# A minibinder against a Eubacteriales excisionase

The binder covered a surface of the Eubacteriales excisionase where a helix lies beside two strands and their connecting loop. This patch offered positively charged side chains, an asparagine and a tryptophan. None of the binders described here was made or assayed, and their structures and binding effects are all predictions.

Target sequence: MMASCVTPGTSYMSKYETAVLPEHSAPKKGRAEVPISEKCLLTLEEAAAYTGIGICKLREISNDERCDFVLWNGTKRMLKKDKLKAYLEAAYSI

Starting minibinder, 71 residues: SSEEREKELEKILRKFKAHVEKNGSLTKQVVLDILRESGEADGEDMADYAEKKGAKAAIKALEKVIADVRS

A model of the two together, with the target as the first chain:
Amino acid sequence: MMASCVTPGTSYMSKYETAVLPEHSAPKKGRAEVPISEKCLLTLEEAAAYTGIGICKLREISNDERCDFVLWNGTKRMLKKDKLKAYLEAAYSI
Amino acid sequence: SSEEREKELEKILRKFKAHVEKNGSLTKQVVLDILRESGEADGEDMADYAEKKGAKAAIKALEKVIADVRS
Repeated sequence: MMASCVTPGTSYMSKYETAVLPEHSAPKKGRAEVPISEKCLLTLEEAAAYTGIGICKLREISNDERCDFVLWNGTKRMLKKDKLKAYLEAAYSI
Repeated sequence: SSEEREKELEKILRKFKAHVEKNGSLTKQVVLDILRESGEADGEDMADYAEKKGAKAAIKALEKVIADVRS
């Protein structure tokens, strides 16, 4: 089932991403706009920006039963930033 | 609106439960199909969760989401 790792344009992210794209260029200060480096939990999108690794690869790694950096918040996948960083620092390939 | 969102989520929940009652499980592809049919653009997390934790866990998680929307 590799179709889930295909990132079709805006079809899977359009509902919460399509408001106004310039919003990402003018971040609001305060609680809602904590810098990624200061957050403890990241979405796949944030983790991709933080690490430079694609969303599909991060999803694949986080699905592994041995993964210690995934946290399921209800049905939402979150990645524990510090554990993700440690995992990548220890790895020579992924 | 939150009322429309709640109704859409309840419809999805009913489809999950009906499928499990008939077939005993929820595969990743079935979850994706139900979500796509219901107009959900991003079902990958839910589908992966259901595959990893099973149908009962996925249903319970969706019930929590509905409860949060309802409040």

The binder's third helix made most of the starting contacts. Its Asp45 formed salt bridges with target Lys76 and Arg77, while its Asp48 paired with target Arg77 and hydrogen-bonded to target Asn63. Binder Met46 rested on target Thr75, and binder Tyr49 on target Trp72. Each design below mutated the running best binder and was compared with it.

## Helices 3 and 4

Asp45Asn, in helix 3, was predicted to be very harmful. Besides its salt bridges, the aspartate had hydrogen-bonded to the backbone of target Arg77. With asparagine, the binder could not be placed reliably on the target. The two side chains are nearly the same shape, so the missing negative charge was the likely cause. The starting design remained the running best.

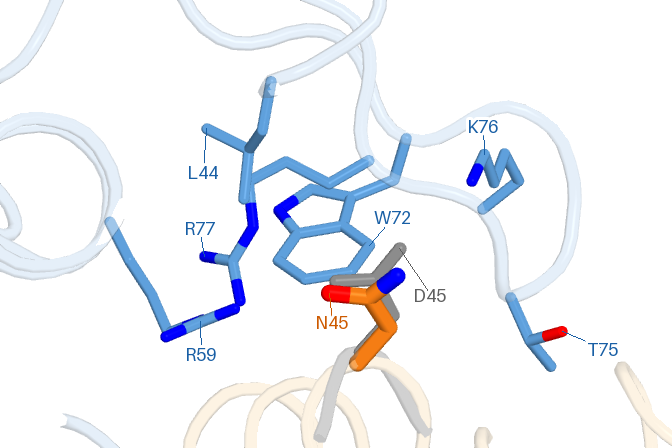
Asp45Asn laid onto the earlier pose, with the old side chain in gray, the new one in orange and target residues, including Arg59, Lys76 and Arg77, in blue. These views use one predicted model apiece and draw its polar contacts as dashes; some don't hold up in repeat predictions, and the text doesn't count them.

Lys64Arg, in helix 4, was predicted to be helpful and became part of the running best. Neither side chain held a steady target contact, but the binder shifted. Its Leu9 settled against target Gly74, and its Leu35 and Glu40 reached target Thr75. Binder Asp45 lost its salt bridge to target Arg77, and contact with target Asn63 thinned. The contacts did not explain how the mutation caused this shift.

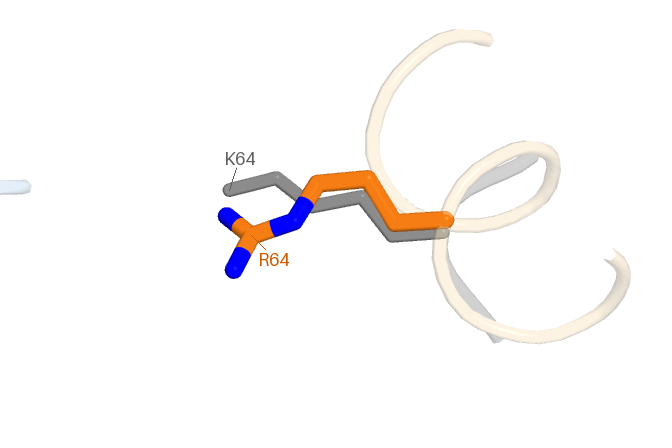
Lys64Arg, with the old binder laid onto the new pose and no target residue near enough to draw.

## Around the target's loop and neighboring helix

The combination of Leu9Lys, Leu35Ile and Glu51Asn was harmful in the prediction and was dropped. The leucines, in helices 1 and 2, had lain against target Gly74 and Thr75 respectively, while binder Glu51 had no steady partner. No dependable bound arrangement emerged. Added charge or altered branching may have spoiled the fit around the target's loop.

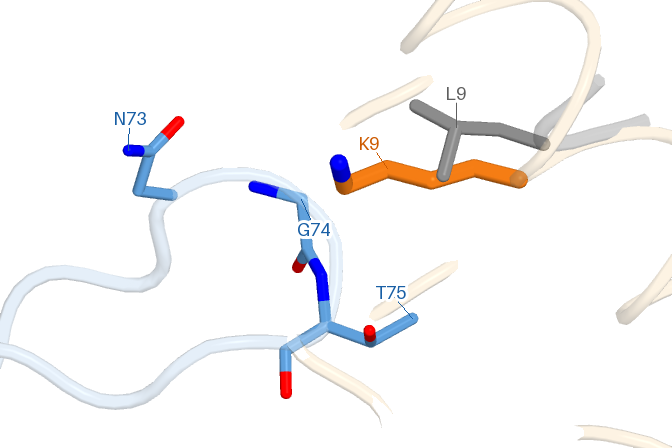
Leu9Lys laid onto the earlier pose, beside target Asn73, Gly74 and Thr75.

A design carrying Glu44Ser, Glu51His and Leu62Ser was predicted to be very harmful. Its position on the target was uncertain, although the original residues had made little contact: binder Glu44 only grazed target Arg59, and binder Leu62 grazed target Thr75. Replacing a leucine in helix 4 with a small polar residue might have loosened the binder's own core, but that mutation was not isolated.

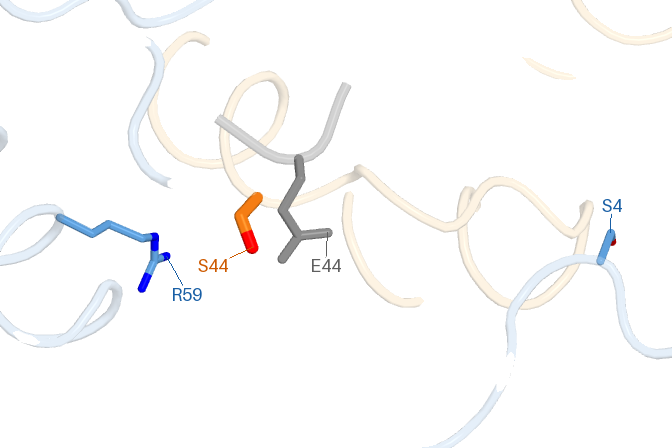
Glu44Ser, with target Ser4 and Arg59.

Leu9Lys with Lys52Arg and Lys53Phe also came out as very harmful in the prediction. The two original lysines in helix 3 had only brushed target Asn63, and the mutant gave no trustworthy complex. Both designs containing Leu9Lys had fared badly, casting suspicion on a charge beside target Gly74, though each carried other mutations.

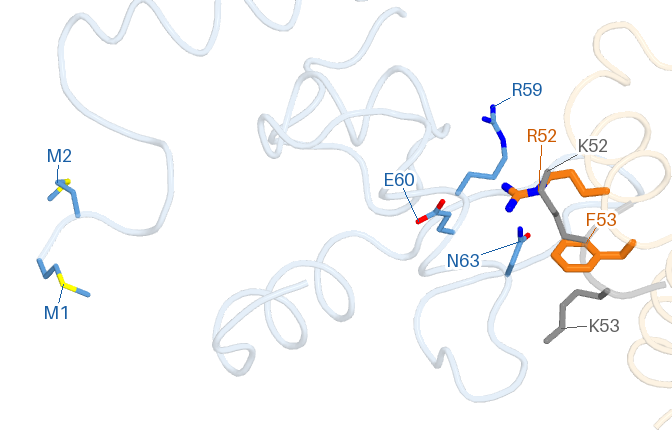
Lys52Arg and Lys53Phe, with target residues including Arg59, Glu60 and Asn63.

Together, Leu9Met, Asp45Ala and Tyr49Phe were predicted to be very harmful. In the running best, binder Asp45 formed salt bridges with target Arg59 and Lys76, and binder Tyr49 leaned on target Asn63 and Trp72. The mutant had no well-defined placement. Its changes at positions 9 and 49 were fairly conservative, so loss of the carboxylate was the leading suspect, in keeping with Asp45Asn.

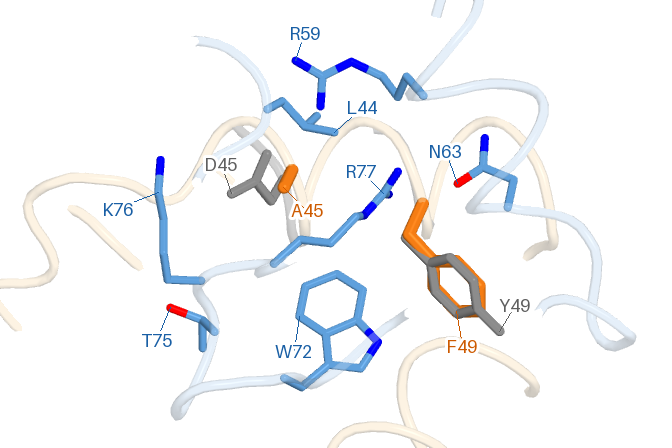
Asp45Ala and Tyr49Phe laid onto the earlier pose, near target Arg59, Asn63, Trp72, Lys76 and Arg77.

The predicted effect of Leu35Phe alone was harmful, and leucine stayed. It had fitted against target Thr75 from helix 2, whereas the phenylalanine design could not be positioned with confidence. Both residues are hydrophobic, suggesting that shape mattered here. The earlier design containing Leu35Ile was consistent with that reading.

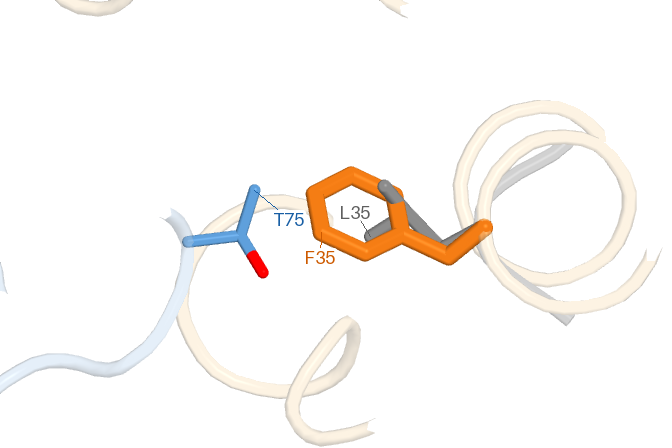
Leu35Phe laid onto the earlier pose, next to target Thr75.

Glu44His, in helix 3, was predicted to be harmless, leaving the design about level with the running best, and was not kept. The glutamate's glancing contact with target Arg59 disappeared, the histidine found no steady partner, and the binder shifted. Unlike the neighboring charge on binder Asp45, this one appeared dispensable.

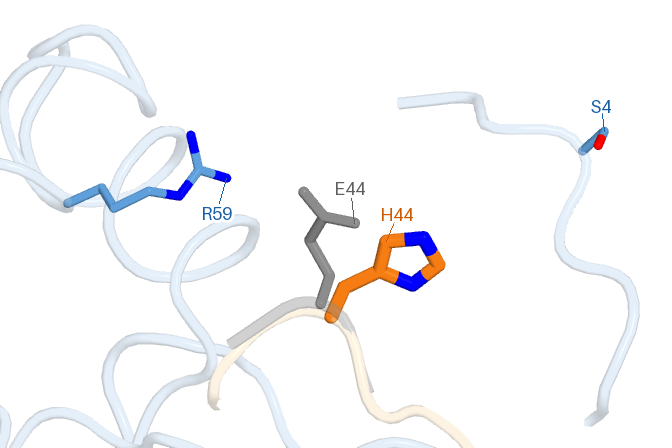
Glu44His, with target Ser4 and Arg59.

## Around target Trp72

Ala61Val, in helix 4, was predicted to be helpful and was carried forward. Alanine had made no lasting contact, but valine reached target Trp72. Its added methyl groups probably covered more of the indole ring, a broad and largely nonpolar surface suited to hydrophobic neighbors.

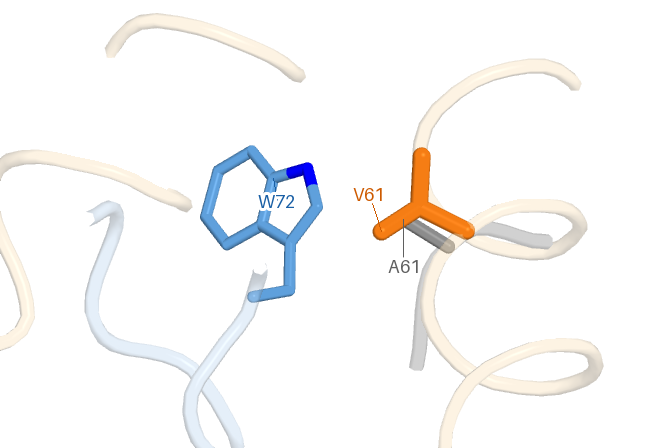
Ala61Val beside target Trp72.

Pairing Tyr49His with Lys60Arg was helpful in the prediction, and both entered the running best. Histidine preserved the tyrosine's contacts with target Asn63 and Trp72 and added a hydrogen bond to that asparagine. In helix 4, arginine formed a salt bridge with target Glu65 where lysine had lacked a partner. Binder Val65 eased away from target Trp72. Either new polar contact could have contributed to the gain.

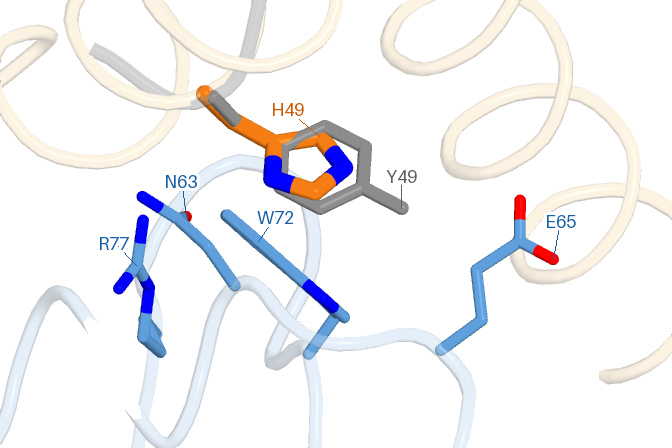
Tyr49His among target Asn63, Glu65, Trp72 and Arg77.

## The binder's loop and the surrounding helices

Glu40Gly, in the loop before helix 3, was predicted to be very harmful. The glutamate had hydrogen-bonded to target Thr75, and with glycine no convincing bound position remained. Losing that bond may have mattered, as may the flexibility that glycine brings to a loop leading into the main contact helix.

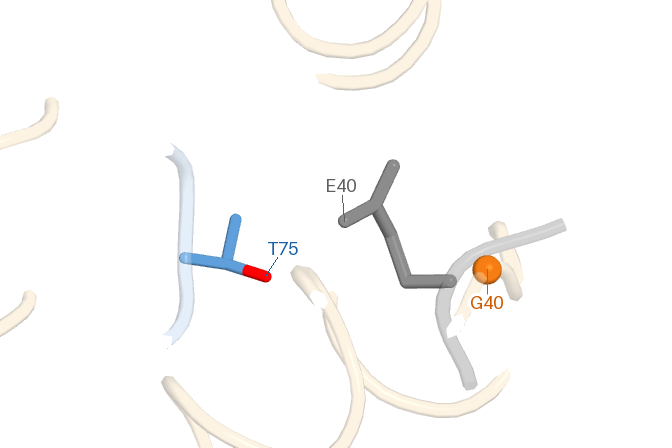
Glu40Gly laid onto the earlier pose, near target Thr75.

For Met46Gln with Val61Asn, the predicted effect was very harmful. Methionine had spanned target Trp72 and Thr75, but glutamine kept only the threonine contact. Asparagine still touched the tryptophan, as valine had. Binder His49 lost its hydrogen bond to target Asn63, while binder Asp45 regained its salt bridge to target Arg77. The polar amides were probably poor replacements for hydrophobic groups around the indole.

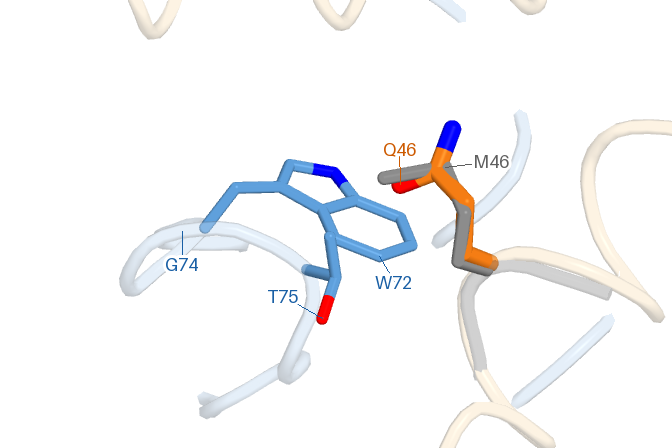
Met46Gln, with target Trp72, Gly74 and Thr75.

Asp42Tyr and Asp48Gln were jointly predicted to be very harmful. In the binder's loop, Asp42 had formed a salt bridge with target Lys76, which tyrosine merely lay against. In helix 3, glutamine hydrogen-bonded to target Arg59 in place of the aspartate's bond to target Asn63. Binder Leu9 also left target Gly74. Removing two negative charges plausibly worsened the match to this basic surface.

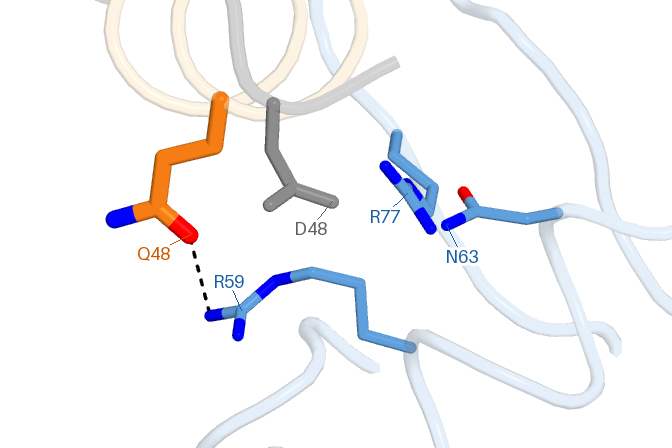
Asp48Gln, with target Arg59, Asn63 and Arg77.

The next design combined Arg5Glu, Leu35Val and His49Leu, and was predicted to be very harmful. Binder Arg5 had skimmed target Gly74 and Thr75, binder Leu35 had rested on that threonine, and binder His49 had engaged target Asn63 and Trp72. The mutant complex was too uncertain to interpret. The charge reversal in helix 1 and the shorter side chain in helix 2 were both possible causes.

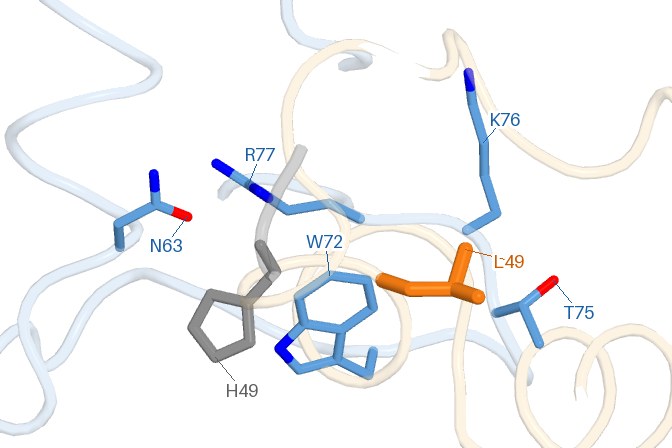
His49Leu laid onto the earlier pose, with target residues including Asn63, Trp72 and Arg77.

On its own, Ala41Pro was very harmful in the prediction. Neither alanine nor proline at this loop position made steady contact with the target, so the contacts offered no explanation. Proline restricts the backbone and might have disturbed the loop between binder Glu40 and Asp42 in this particular sequence.

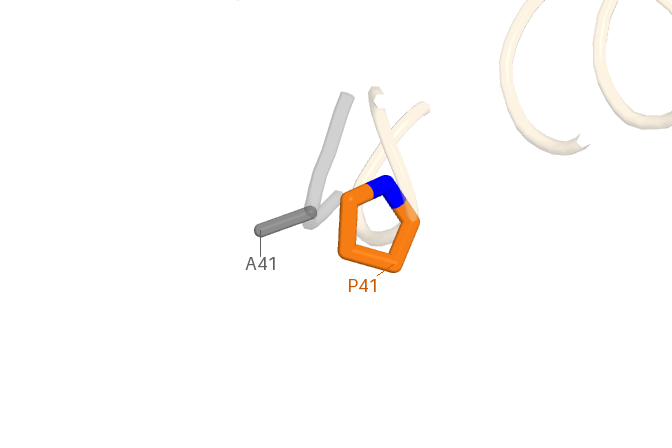
Ala41Pro, with no target residue close enough to be shown.

## The helical face opposite target Asn63 and Trp72

His49Leu alone was predicted to be harmless, with no appreciable change, and the running best kept histidine. Leucine gave up the hydrogen bond to target Asn63 but still sat against that residue and target Trp72. Binder Asp45 gained a salt bridge to target Arg77, and binder Val65 returned to the tryptophan. The hydrogen bond thus seemed replaceable, and this mutation by itself could not explain the harm seen with Arg5Glu and Leu35Val.

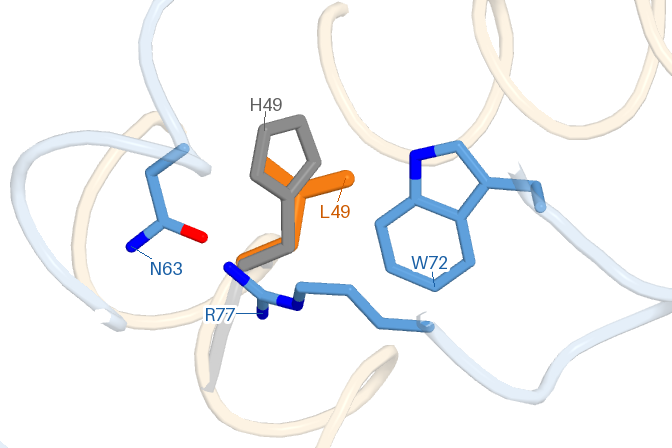
His49Leu, with the old binder laid onto the new pose, near target Asn63, Trp72 and Arg77.

Two mutations in helix 4, Leu62Tyr and Val65Phe, were predicted to be very harmful together. Tyrosine, like leucine, scarcely reached target Thr75, while phenylalanine pressed on target Trp72 and Gly74, which valine had only skimmed. Some contacts formed elsewhere, but binder Leu9 left target Gly74, binder Glu40 lost its hydrogen bond to target Thr75, and the backbone of binder Asp45 lost its bond to target Arg77. The bulky rings may have pushed the interface out of register.

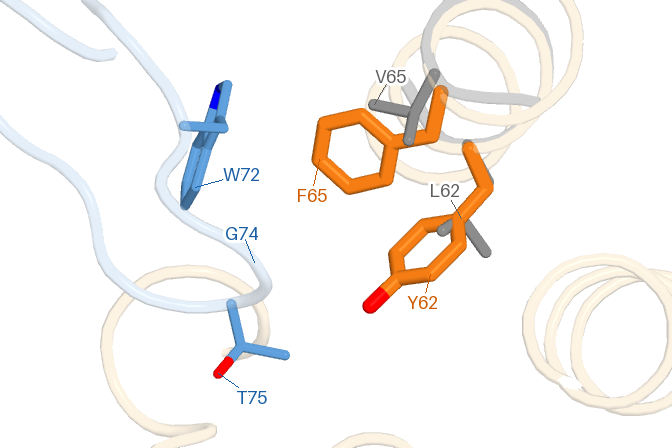
Val65Phe and Leu62Tyr, with the old binder laid onto the new pose, beside target Trp72, Gly74 and Thr75.

Met46Leu combined with Asp48Pro was likewise predicted to be very harmful. The methionine had covered target Trp72 and Thr75, and the aspartate had contacted target Arg59 and Asn63. No reliable complex was obtained for the mutant. Proline cannot donate a backbone hydrogen bond and probably disrupted helix 3, although the leucine may have contributed.

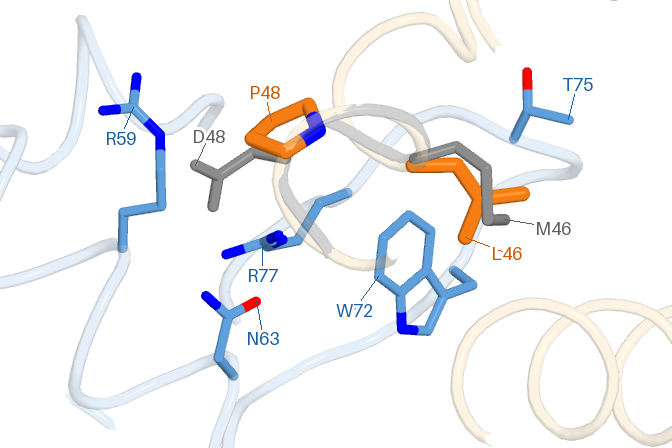
Asp48Pro and Met46Leu laid onto the earlier pose, with target Arg59, Asn63, Trp72, Thr75 and Arg77.

Ala41Pro, Glu44Ser and His49Leu together were predicted to be helpful, and all were kept. Binder positions 41 and 44 had no steady target contact before or after. Leucine again lay against target Asn63 and Trp72 without the histidine's hydrogen bond, while binder Asp45 gained the salt bridge to target Arg77 and binder Val65 settled on target Gly74. Since Ala41Pro alone had been very harmful and His49Leu neutral, the effects appeared to depend on one another, in a way the contacts did not explain.

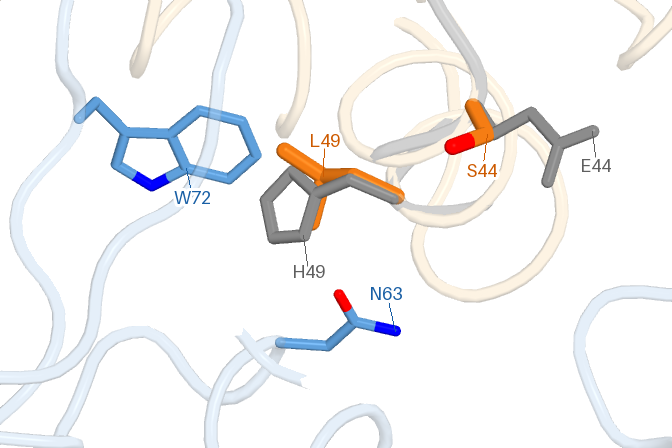
His49Leu and Glu44Ser, with the old binder laid onto the new pose, near target Asn63 and Trp72.

## The whole interface

That design was the best overall, with a confidently modelled interface, and was predicted to be far better than the start. It carried Ala41Pro, Glu44Ser, Tyr49Leu, Lys60Arg, Ala61Val and Lys64Arg.

Final sequence: SSEEREKELEKILRKFKAHVEKNGSLTKQVVLDILRESGEPDGSDMADLAEKKGAKAAIRVLERVIADVRS

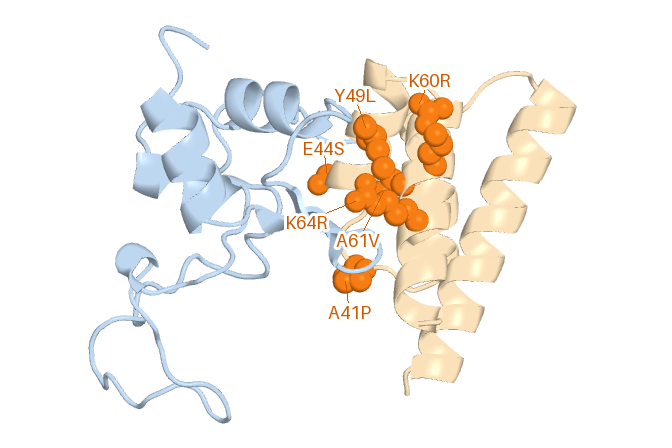
The whole final complex, with the target in pale blue, the binder in pale orange and side chains that differ from the start as orange spheres.

The predictions favored acidic residues facing the target's basic patch. Binder Asp45, paired with target Lys76 and Arg77, was the clearest case. Binder Asp42 beside target Lys76 and binder Asp48 beside target Arg59 and Asn63 also seemed worth keeping, though neither was mutated alone.

Around target Trp72, they favored moderately sized hydrophobic side chains, namely binder Val61 and probably Met46, with either leucine or histidine at position 49. The target's Gly74 and Thr75 were best served by binder Leu9, Leu35 and Val65 and a hydrogen bond from binder Glu40. Arginine was favored at binder position 64, despite having no steady contact, and possibly at position 60, opposite target Glu65.

The predictions argued against neutralizing binder Asp45, or placing glycine at position 40 or phenylalanine at 35. Less directly, they disfavored polar amides at binder positions 46 and 61, aromatic rings at 62 and 65, lysine at 9 and proline within helix 3. Proline at loop position 41 was favored only in the company of Ser44 and Leu49.